The target was a DUF2947 domain-containing protein from Gammaproteobacteria.

Target sequence: MSQYRSLADSGKEWVFRREEPFVSAEDRAAILLMTEPAGANIWRDYVSDAFLYPDLFSSDMWVKTGKTGEGDWESAWESDEPNLPAEVSAHCEQWGSDTKVYFCCHADFVIETTWGVFSRNWKAFLFLDSDAVLVGRKKKQALQFCENGKVALLMRG

Starting minibinder sequence: MTRAEELLQTYEGRVLARQLLKIARSDRNGEDAYEAALEVAADNNMSVLDAYELLNAEIDRKGVDRGSGIIAEVLEELEEEIEVIAAQ

A model of the two together, with the target as the first chain:
Amino acid sequence: MSQYRSLADSGKEWVFRREEPFVSAEDRAAILLMTEPAGANIWRDYVSDAFLYPDLFSSDMWVKTGKTGEGDWESAWESDEPNLPAEVSAHCEQWGSDTKVYFCCHADFVIETTWGVFSRNWKAFLFLDSDAVLVGRKKKQALQFCENGKVALLMRG
Amino acid sequence: MTRAEELLQTYEGRVLARQLLKIARSDRNGEDAYEAALEVAADNNMSVLDAYELLNAEIDRKGVDRGSGIIAEVLEELEEEIEVIAAQ
């Protein structure tokens, strides 16, 4: 059984095919929507076995209590600045461009890609979902983007 | 309760509302933004009215000026399409 499903069939591929922000064909090929069961395993292992959506996280779950810092994504996103906020890049500085990452929109919608692809195309990813939790495969660092324009810098316990 | 109000009770509906406002604020011109809004609606089984109401709800929530440039153009085009559909 493949671990991946068609992003086009999900109705979300158009997000990565806009003229602006532009996502190269090479990068699009590395943006892999996981099947619901495979994505649910990632969500359970990295994010939560109790909450299925980021806006339902209780105040005592690790994403809310594990914050070690904060950045501001929204002003950079709305500007011509191409780079992630410096606080985000610094938080994930141990990650290489080939580090596997999971962009976890909710329990049934998890995208696998690399840190390089995410970093180059972060505006398109946040256009898709600006409440997502991003985790690195076998890494302690994580990020939660919030619709209020802030990004929580997290360490998985 | 309207369809838009029902959608906003779900995570997916709130994400869609945010996408519609991002389109209206980030695209190069009103025509591209309007076409993208229709694509969002079609791809998510929303009527043009649903998309219009979600966009208005997100504008209100975010406190953005609905008379500003491209936002006004998108709202106007959606309103015209709703009138065309209603006249059928």

All structures, and all gains, losses and ties in binding, were computed rather than measured.

In step 1, the binder edits R14K/R18V/R28M were expected to weaken binding greatly. Each arginine had formed a salt bridge with a target acid: R14 with D55, R18 with D131 and R28 with E19. Binder R18 had also rested against target E147. Lysine kept a positive charge, but valine and methionine could not pair with a carboxylate, a plausible reason why the variant could not be placed reliably on the target. The starting design remained the best design so far.

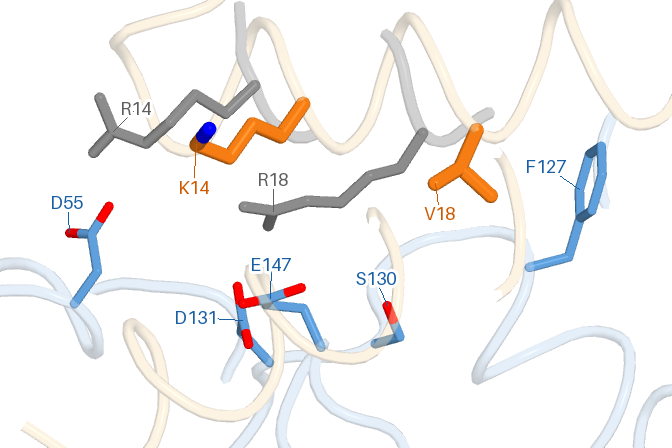
Binder edits R18V and R14K are laid onto the earlier pose near target D55, D131 and E147, with old side chains gray, new ones orange and target residues blue. Here and below, any dashes link polar atoms that lie close in one sampled model; only those that persist from model to model count as bonds in the text.

In step 2, the binder with E12L/K62H was predicted to fall far short of the starting design. Binder E12, on helix 2, had only grazed target Y53 and H106, whereas K62, on helix 4, had formed a salt bridge with target E74. No dependable bound structure emerged. Histidine, shorter than lysine and mostly neutral, may have failed to hold the bridge, although the leucine could also have contributed. Neither edit was kept.

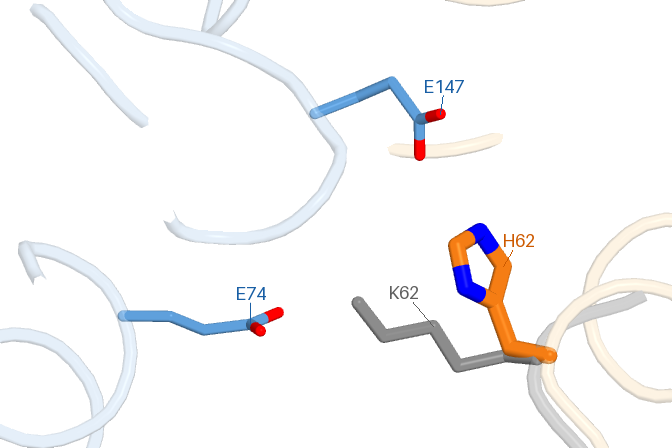
Binder edit K62H is overlaid on the earlier pose beside target E74 and E147.

In step 3, the Y11R/E58Y variant's predicted affinity sank far below that of the starting design. Binder Y11, on helix 2, had nestled among target Y53, P54, D55, H106, D129 and D131, with hydrogen bonds to D129 and the backbone of C105. Binder E58, on helix 4, had made no lasting contact. The variant's position was uncertain, but the lost ring was a reasonable suspect: even with acids nearby, a flexible arginine might not fill a site that suited tyrosine. The pair was discarded.

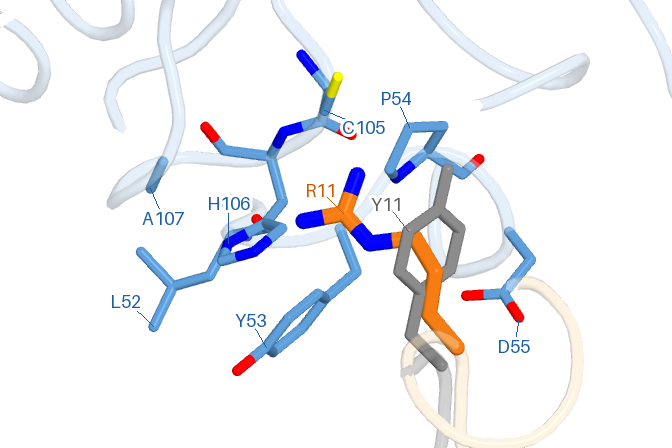
Binder edit Y11R is superimposed on the earlier pose among target Y53, P54, D55 and H106.

Step 4, L16Q/K22I, was expected to weaken binding sharply and was dropped. Both positions lay on binder helix 2. L16 had merely brushed target K12, but K22 had lain against target W77 and F127 while hydrogen bonding to S130. Lysine offered both a hydrocarbon stem for the rings and an amine for the hydroxyl. Short, branched isoleucine probably could not do both jobs, though there was no trustworthy model of the new complex to confirm this.

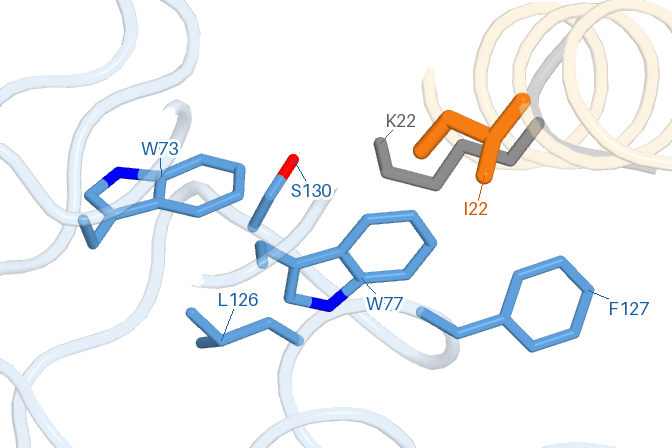
Binder edit K22I is shown with target W73, W77, F127 and S130.

In step 5, the binder with Y11L/K22I was predicted to underperform the starting design by a wide margin, and it too was set aside. Leucine kept binder position 11 hydrophobic but lacked the flat ring that had met target Y53, P54 and H106, as well as the hydroxyl. Isoleucine again removed the amine near target S130. No convincing bound arrangement was found. K22I had now appeared in two large losses, but never alone, so its share remained unknown.

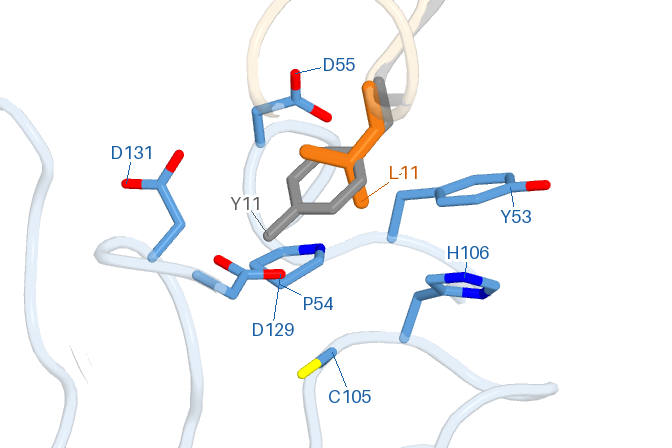
Binder edit Y11L is laid onto the earlier pose among target Y53, P54, H106 and D129.

In step 6, the R14K/E39Q variant's computed affinity rose above that of the starting design. Binder K14, on helix 2, kept the salt bridge with target D55. On helix 3, E39 had lacked a stable contact, while Q39 lightly touched target W14. Elsewhere, binder V15 settled against target D129 and binder Q19 against target F127, although Q19 lost its hydrogen bond to the target's L128 backbone and binder I23 left target W14. A neutral amide may have suited the tryptophan's surroundings better than an acid, but neither edit was isolated. The surviving bridge also suggested that the loss in step 1 owed more to R18V or R28M. This variant became the best design so far.

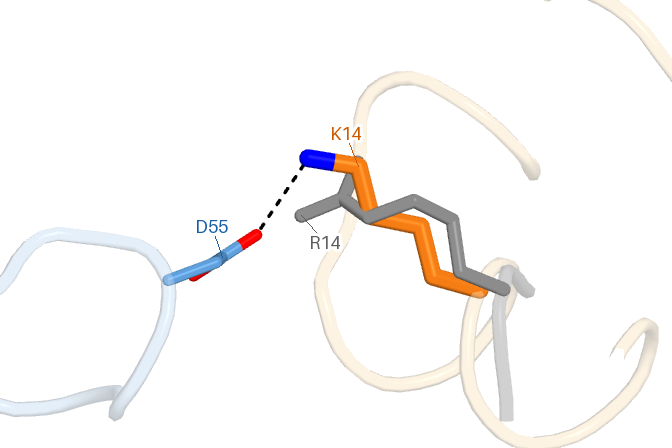
Binder edit R14K is shown opposite target D55.

Step 7 added I23W/R25K, which was expected to reduce binding greatly. On binder helix 2, W23 kept isoleucine's contact with target F127 and also reached target R18, while K25 preserved the salt bridge with target E78. Binder Q19 even regained its bond to the target's L128 backbone. These contacts did not explain the loss, and the step 6 design stayed in place.

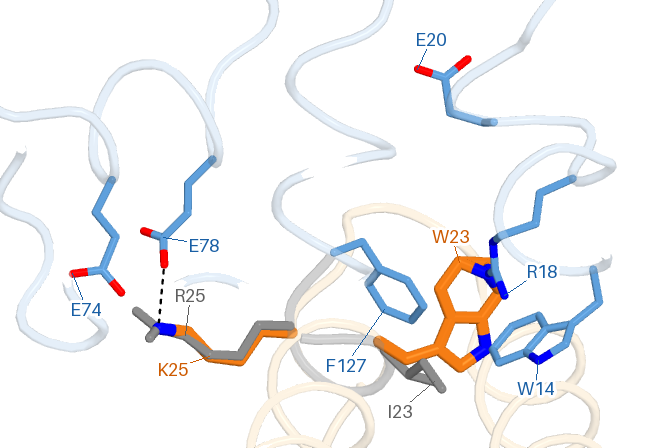
Binder edits I23W and R25K appear with target R18, E78 and F127.

In step 8, the binder with E12N/V15Y/R61H was predicted to trail far behind the best design so far. Binder V15 had sat against target D129, while binder E12 and R61 had only skimmed target H106 and E147, respectively. A tyrosine in place of the compact valine might have crowded helix 2 away from the target. With three edits and no reliable placement of the variant, that remained a guess. None was retained.

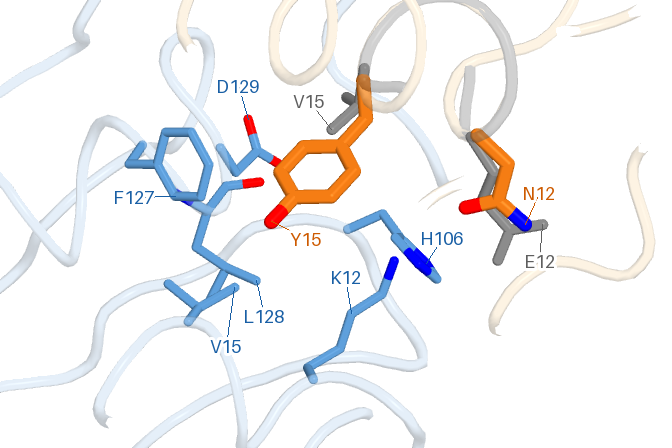
Binder edits V15Y and E12N are overlaid on the earlier pose near target H106, L128 and D129.

In step 9, the R28K/D43A variant's modelled affinity climbed above that of the best design so far. Binder loop residue R28 no longer had a persistent target contact, and K28 made none either. On helix 3, D43 had hydrogen bonded to target W14, whereas A43 just brushed target G11 and W14. One possible reading was that stripping water from the aspartate had cost more than its hydrogen bond returned, and that alanine also favored the helix. The two edits could not be separated, and both were carried forward.

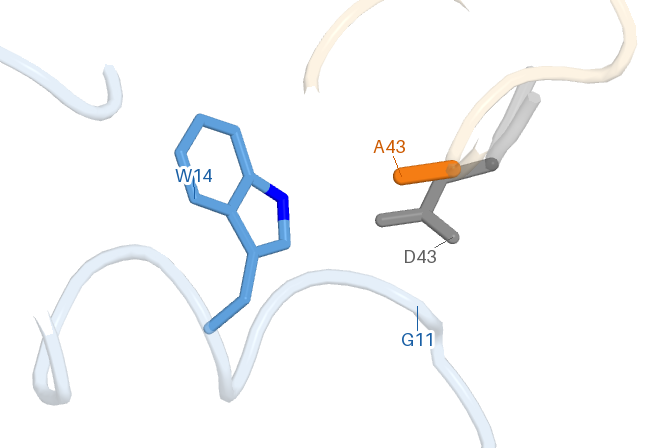
Binder edit D43A is shown beside target G11 and W14.

Step 10, K22R/A36L/V40M, was expected to leave binding about as it was. Binder R22 stayed against target W77 and F127 but exchanged the hydrogen bond to S130 for a salt bridge with E74. On helix 3, A36 had grazed target R18, while L36 leaned on target W14, and M40 kept valine's contact with that ring. Binder Q19 regained its bond to the target's L128 backbone. However, binder R25, S26 and Q39 lost their interactions with target E78, W77 and W14, respectively. Gains and losses apparently cancelled, and the step 9 design was retained.

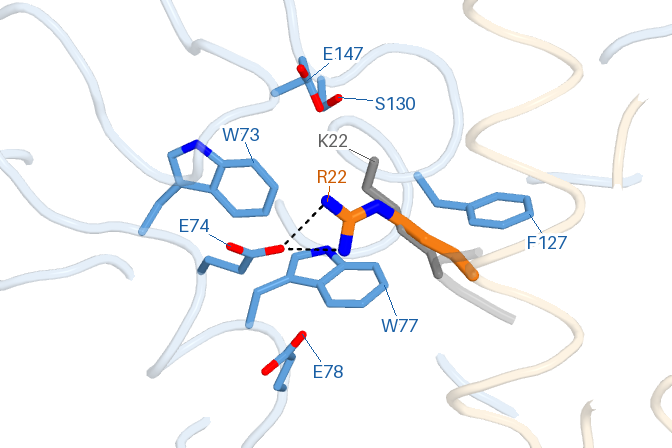
Binder edit K22R appears among target E74, W77, F127 and S130.

In step 11, the binder with Q39H/E58F was predicted to bind far more weakly than the best design so far. Binder H39 rested on target W14 as glutamine had, and neither E58 nor F58 held on to the target. The losses lay elsewhere: binder V15 left target D129, binder K22 lost its hydrogen bond to target S130, and binder R61 lost a salt bridge with target E147. One or both edits may have shifted how the helices sat. Both were rejected.

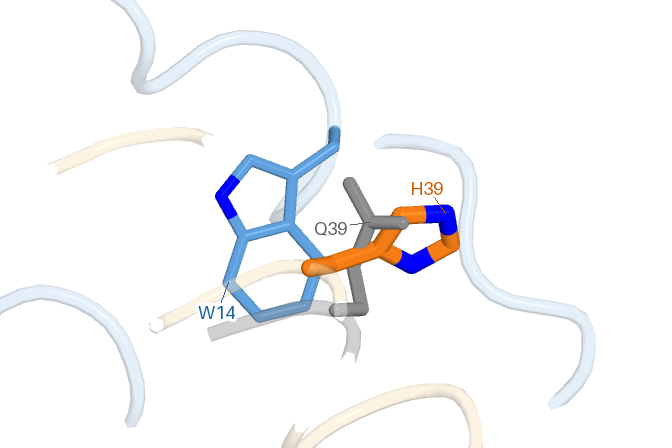
Binder edit Q39H is shown next to target W14.

In step 12, the E6A/E58Y variant's predicted affinity dropped far below that of the best design so far, and it was discarded. Binder position 6, on helix 1, had no regular contact before or after, and Y58 gained only a glancing one with target E147. Binder E12 acquired a salt bridge with target K12, but target D131 lost its packing with binder Y11 and its bridge with binder R18, and target D129 lost binder V15. Every variant with an aromatic residue at position 58 had fared poorly, which hinted at an indirect role for E58, although each had carried another edit.

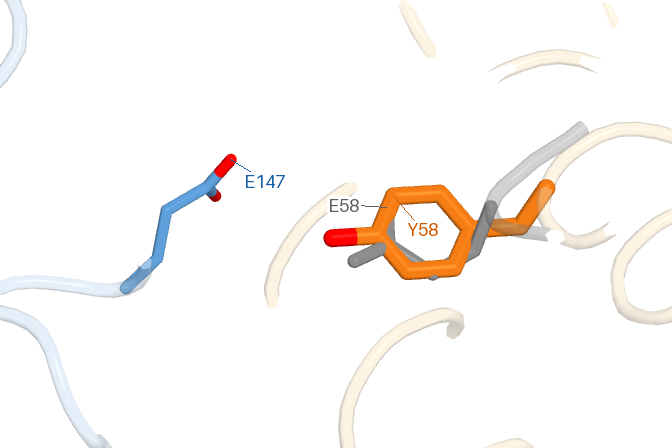
Binder edit E58Y is shown near target E147.

Step 13, R18E/R25E, was expected to weaken binding severely. These arginines on binder helix 2 had paired with target D131 and E78. Reversing their charges would have set acid against acid at both sites, and repulsion was the likely reason that no credible complex was obtained. The arginines were kept.

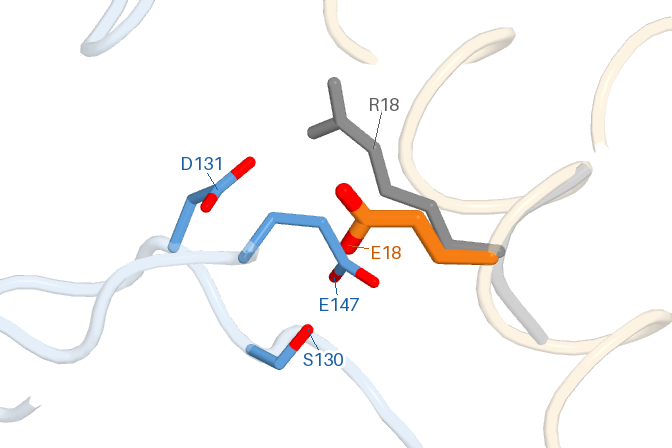
Binder edit R18E is superimposed on the earlier pose beside target S130, D131 and E147.

In step 14, the binder with D27S/K28R/Y34F was predicted to outbind the best design so far, and it took that place. In the binder's loop, D27 had formed a salt bridge with target R18, which S27 only brushed. The restored R28 lightly touched target E19, where K28 had made no lasting contact. Neither Y34 nor F34, on helix 3, engaged the target. The contacts did not account for the gain, which might have come from the shape of the loop or the binder's own packing.

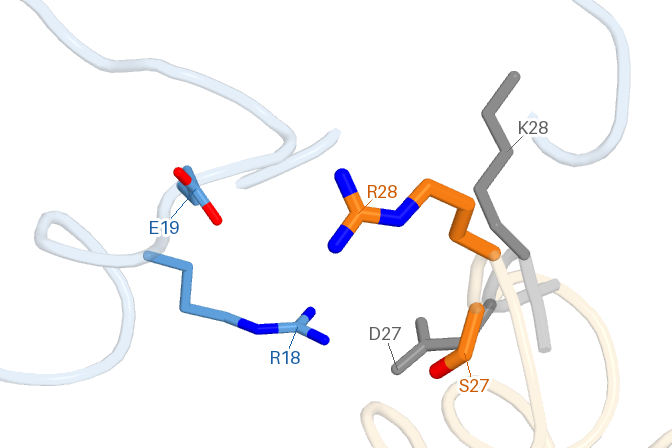
Binder edits K28R and D27S appear with target R18 and E19.

In step 15, the K14N/Q19W variant's computed affinity fell far below that of the step 14 design. Binder K14 had paired with target D55, while binder Q19 had fitted against target W14 and F127 and hydrogen bonded to the F127 backbone. Asparagine removed the charge that arginine and lysine had both supplied, and tryptophan may have been too bulky for glutamine's place. Either could have mattered, and the variant's binding geometry was unresolved. Neither edit went forward.

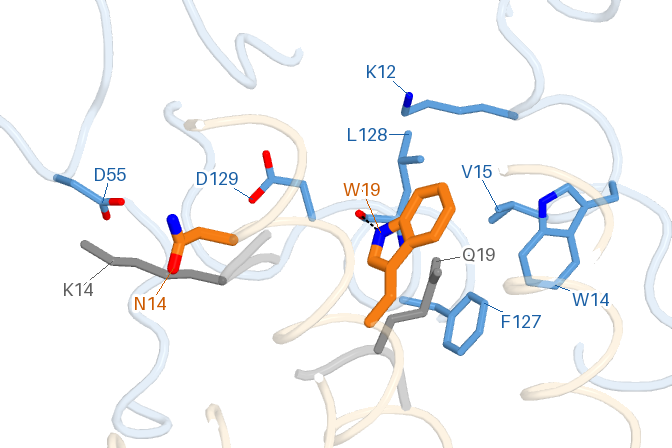
Binder edits Q19W and K14N are shown with target W14, D55 and F127.

Step 16, R25N/N44W, was expected to lower binding greatly and was not adopted. Binder R25's salt bridge with target E78 dwindled to a faint touch from N25. On helix 3, N44 had hydrogen bonded to target K12, whereas W44 only skimmed target K12 and W14. Binder V15 and Q39 also came away from target D129 and W14. Trading two specific polar interactions for loose contacts probably contributed to the loss.

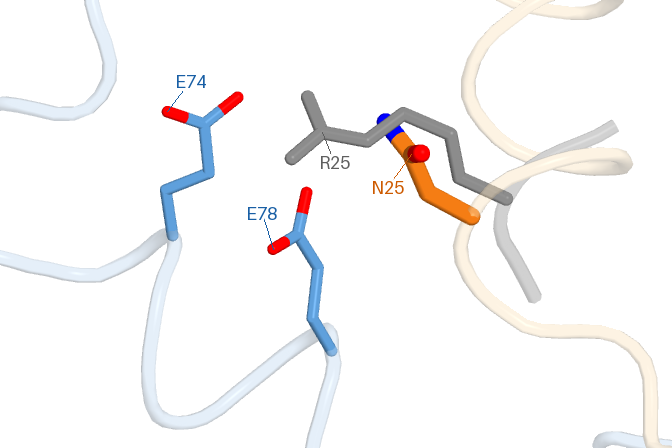
Binder edit R25N is shown near target E74 and E78.

The best design overall came from step 14 and was predicted to bind far better than the start. It carried R14K/D27S/Y34F/E39Q/D43A, with position 28 back at arginine.

Final sequence: MTRAEELLQTYEGKVLARQLLKIARSSRNGEDAFEAALQVAAANNMSVLDAYELLNAEIDRKGVDRGSGIIAEVLEELEEEIEVIAAQ

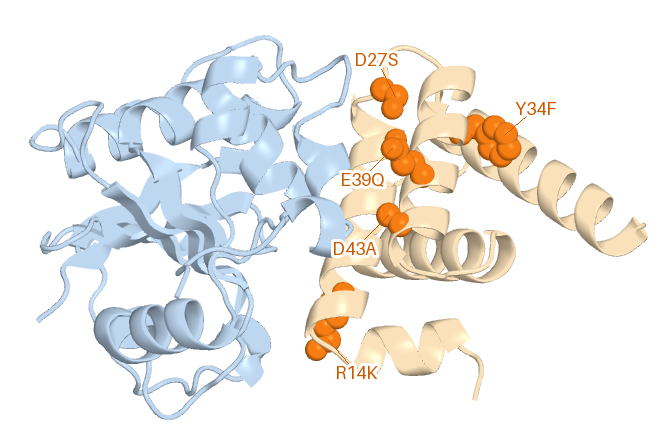
The whole final complex is shown with the target pale blue, the binder pale orange and the side chains that differ from the start as orange spheres.

The predictions favored an interface carried by binder helix 2. It offered a tyrosine at position 11 to the site around target Y53, P54, H106 and D129, and positive side chains at 14, 18 and 25 to target D55, D131 and E78. Position 22 suited a long, positive side chain lying against target W77 and F127, with lysine retained and arginine apparently tolerated. Binder V15, Q19, I23 and S26 completed this face with side chains of modest size. On helix 3, the favored design placed uncharged Q39, V40 and A43 against target W14, with N44 hydrogen bonding to target K12. On helix 4, R61 and K62 paired with target E147 and E74.

Because edits always came in groups, the warnings were inferences too. The predictions argued against removing or reversing the positive charges that steadily faced the target's acids, replacing binder Y11, putting isoleucine at 22, or introducing large aromatic rings at binder positions 15, 19, 23, 44 and 58.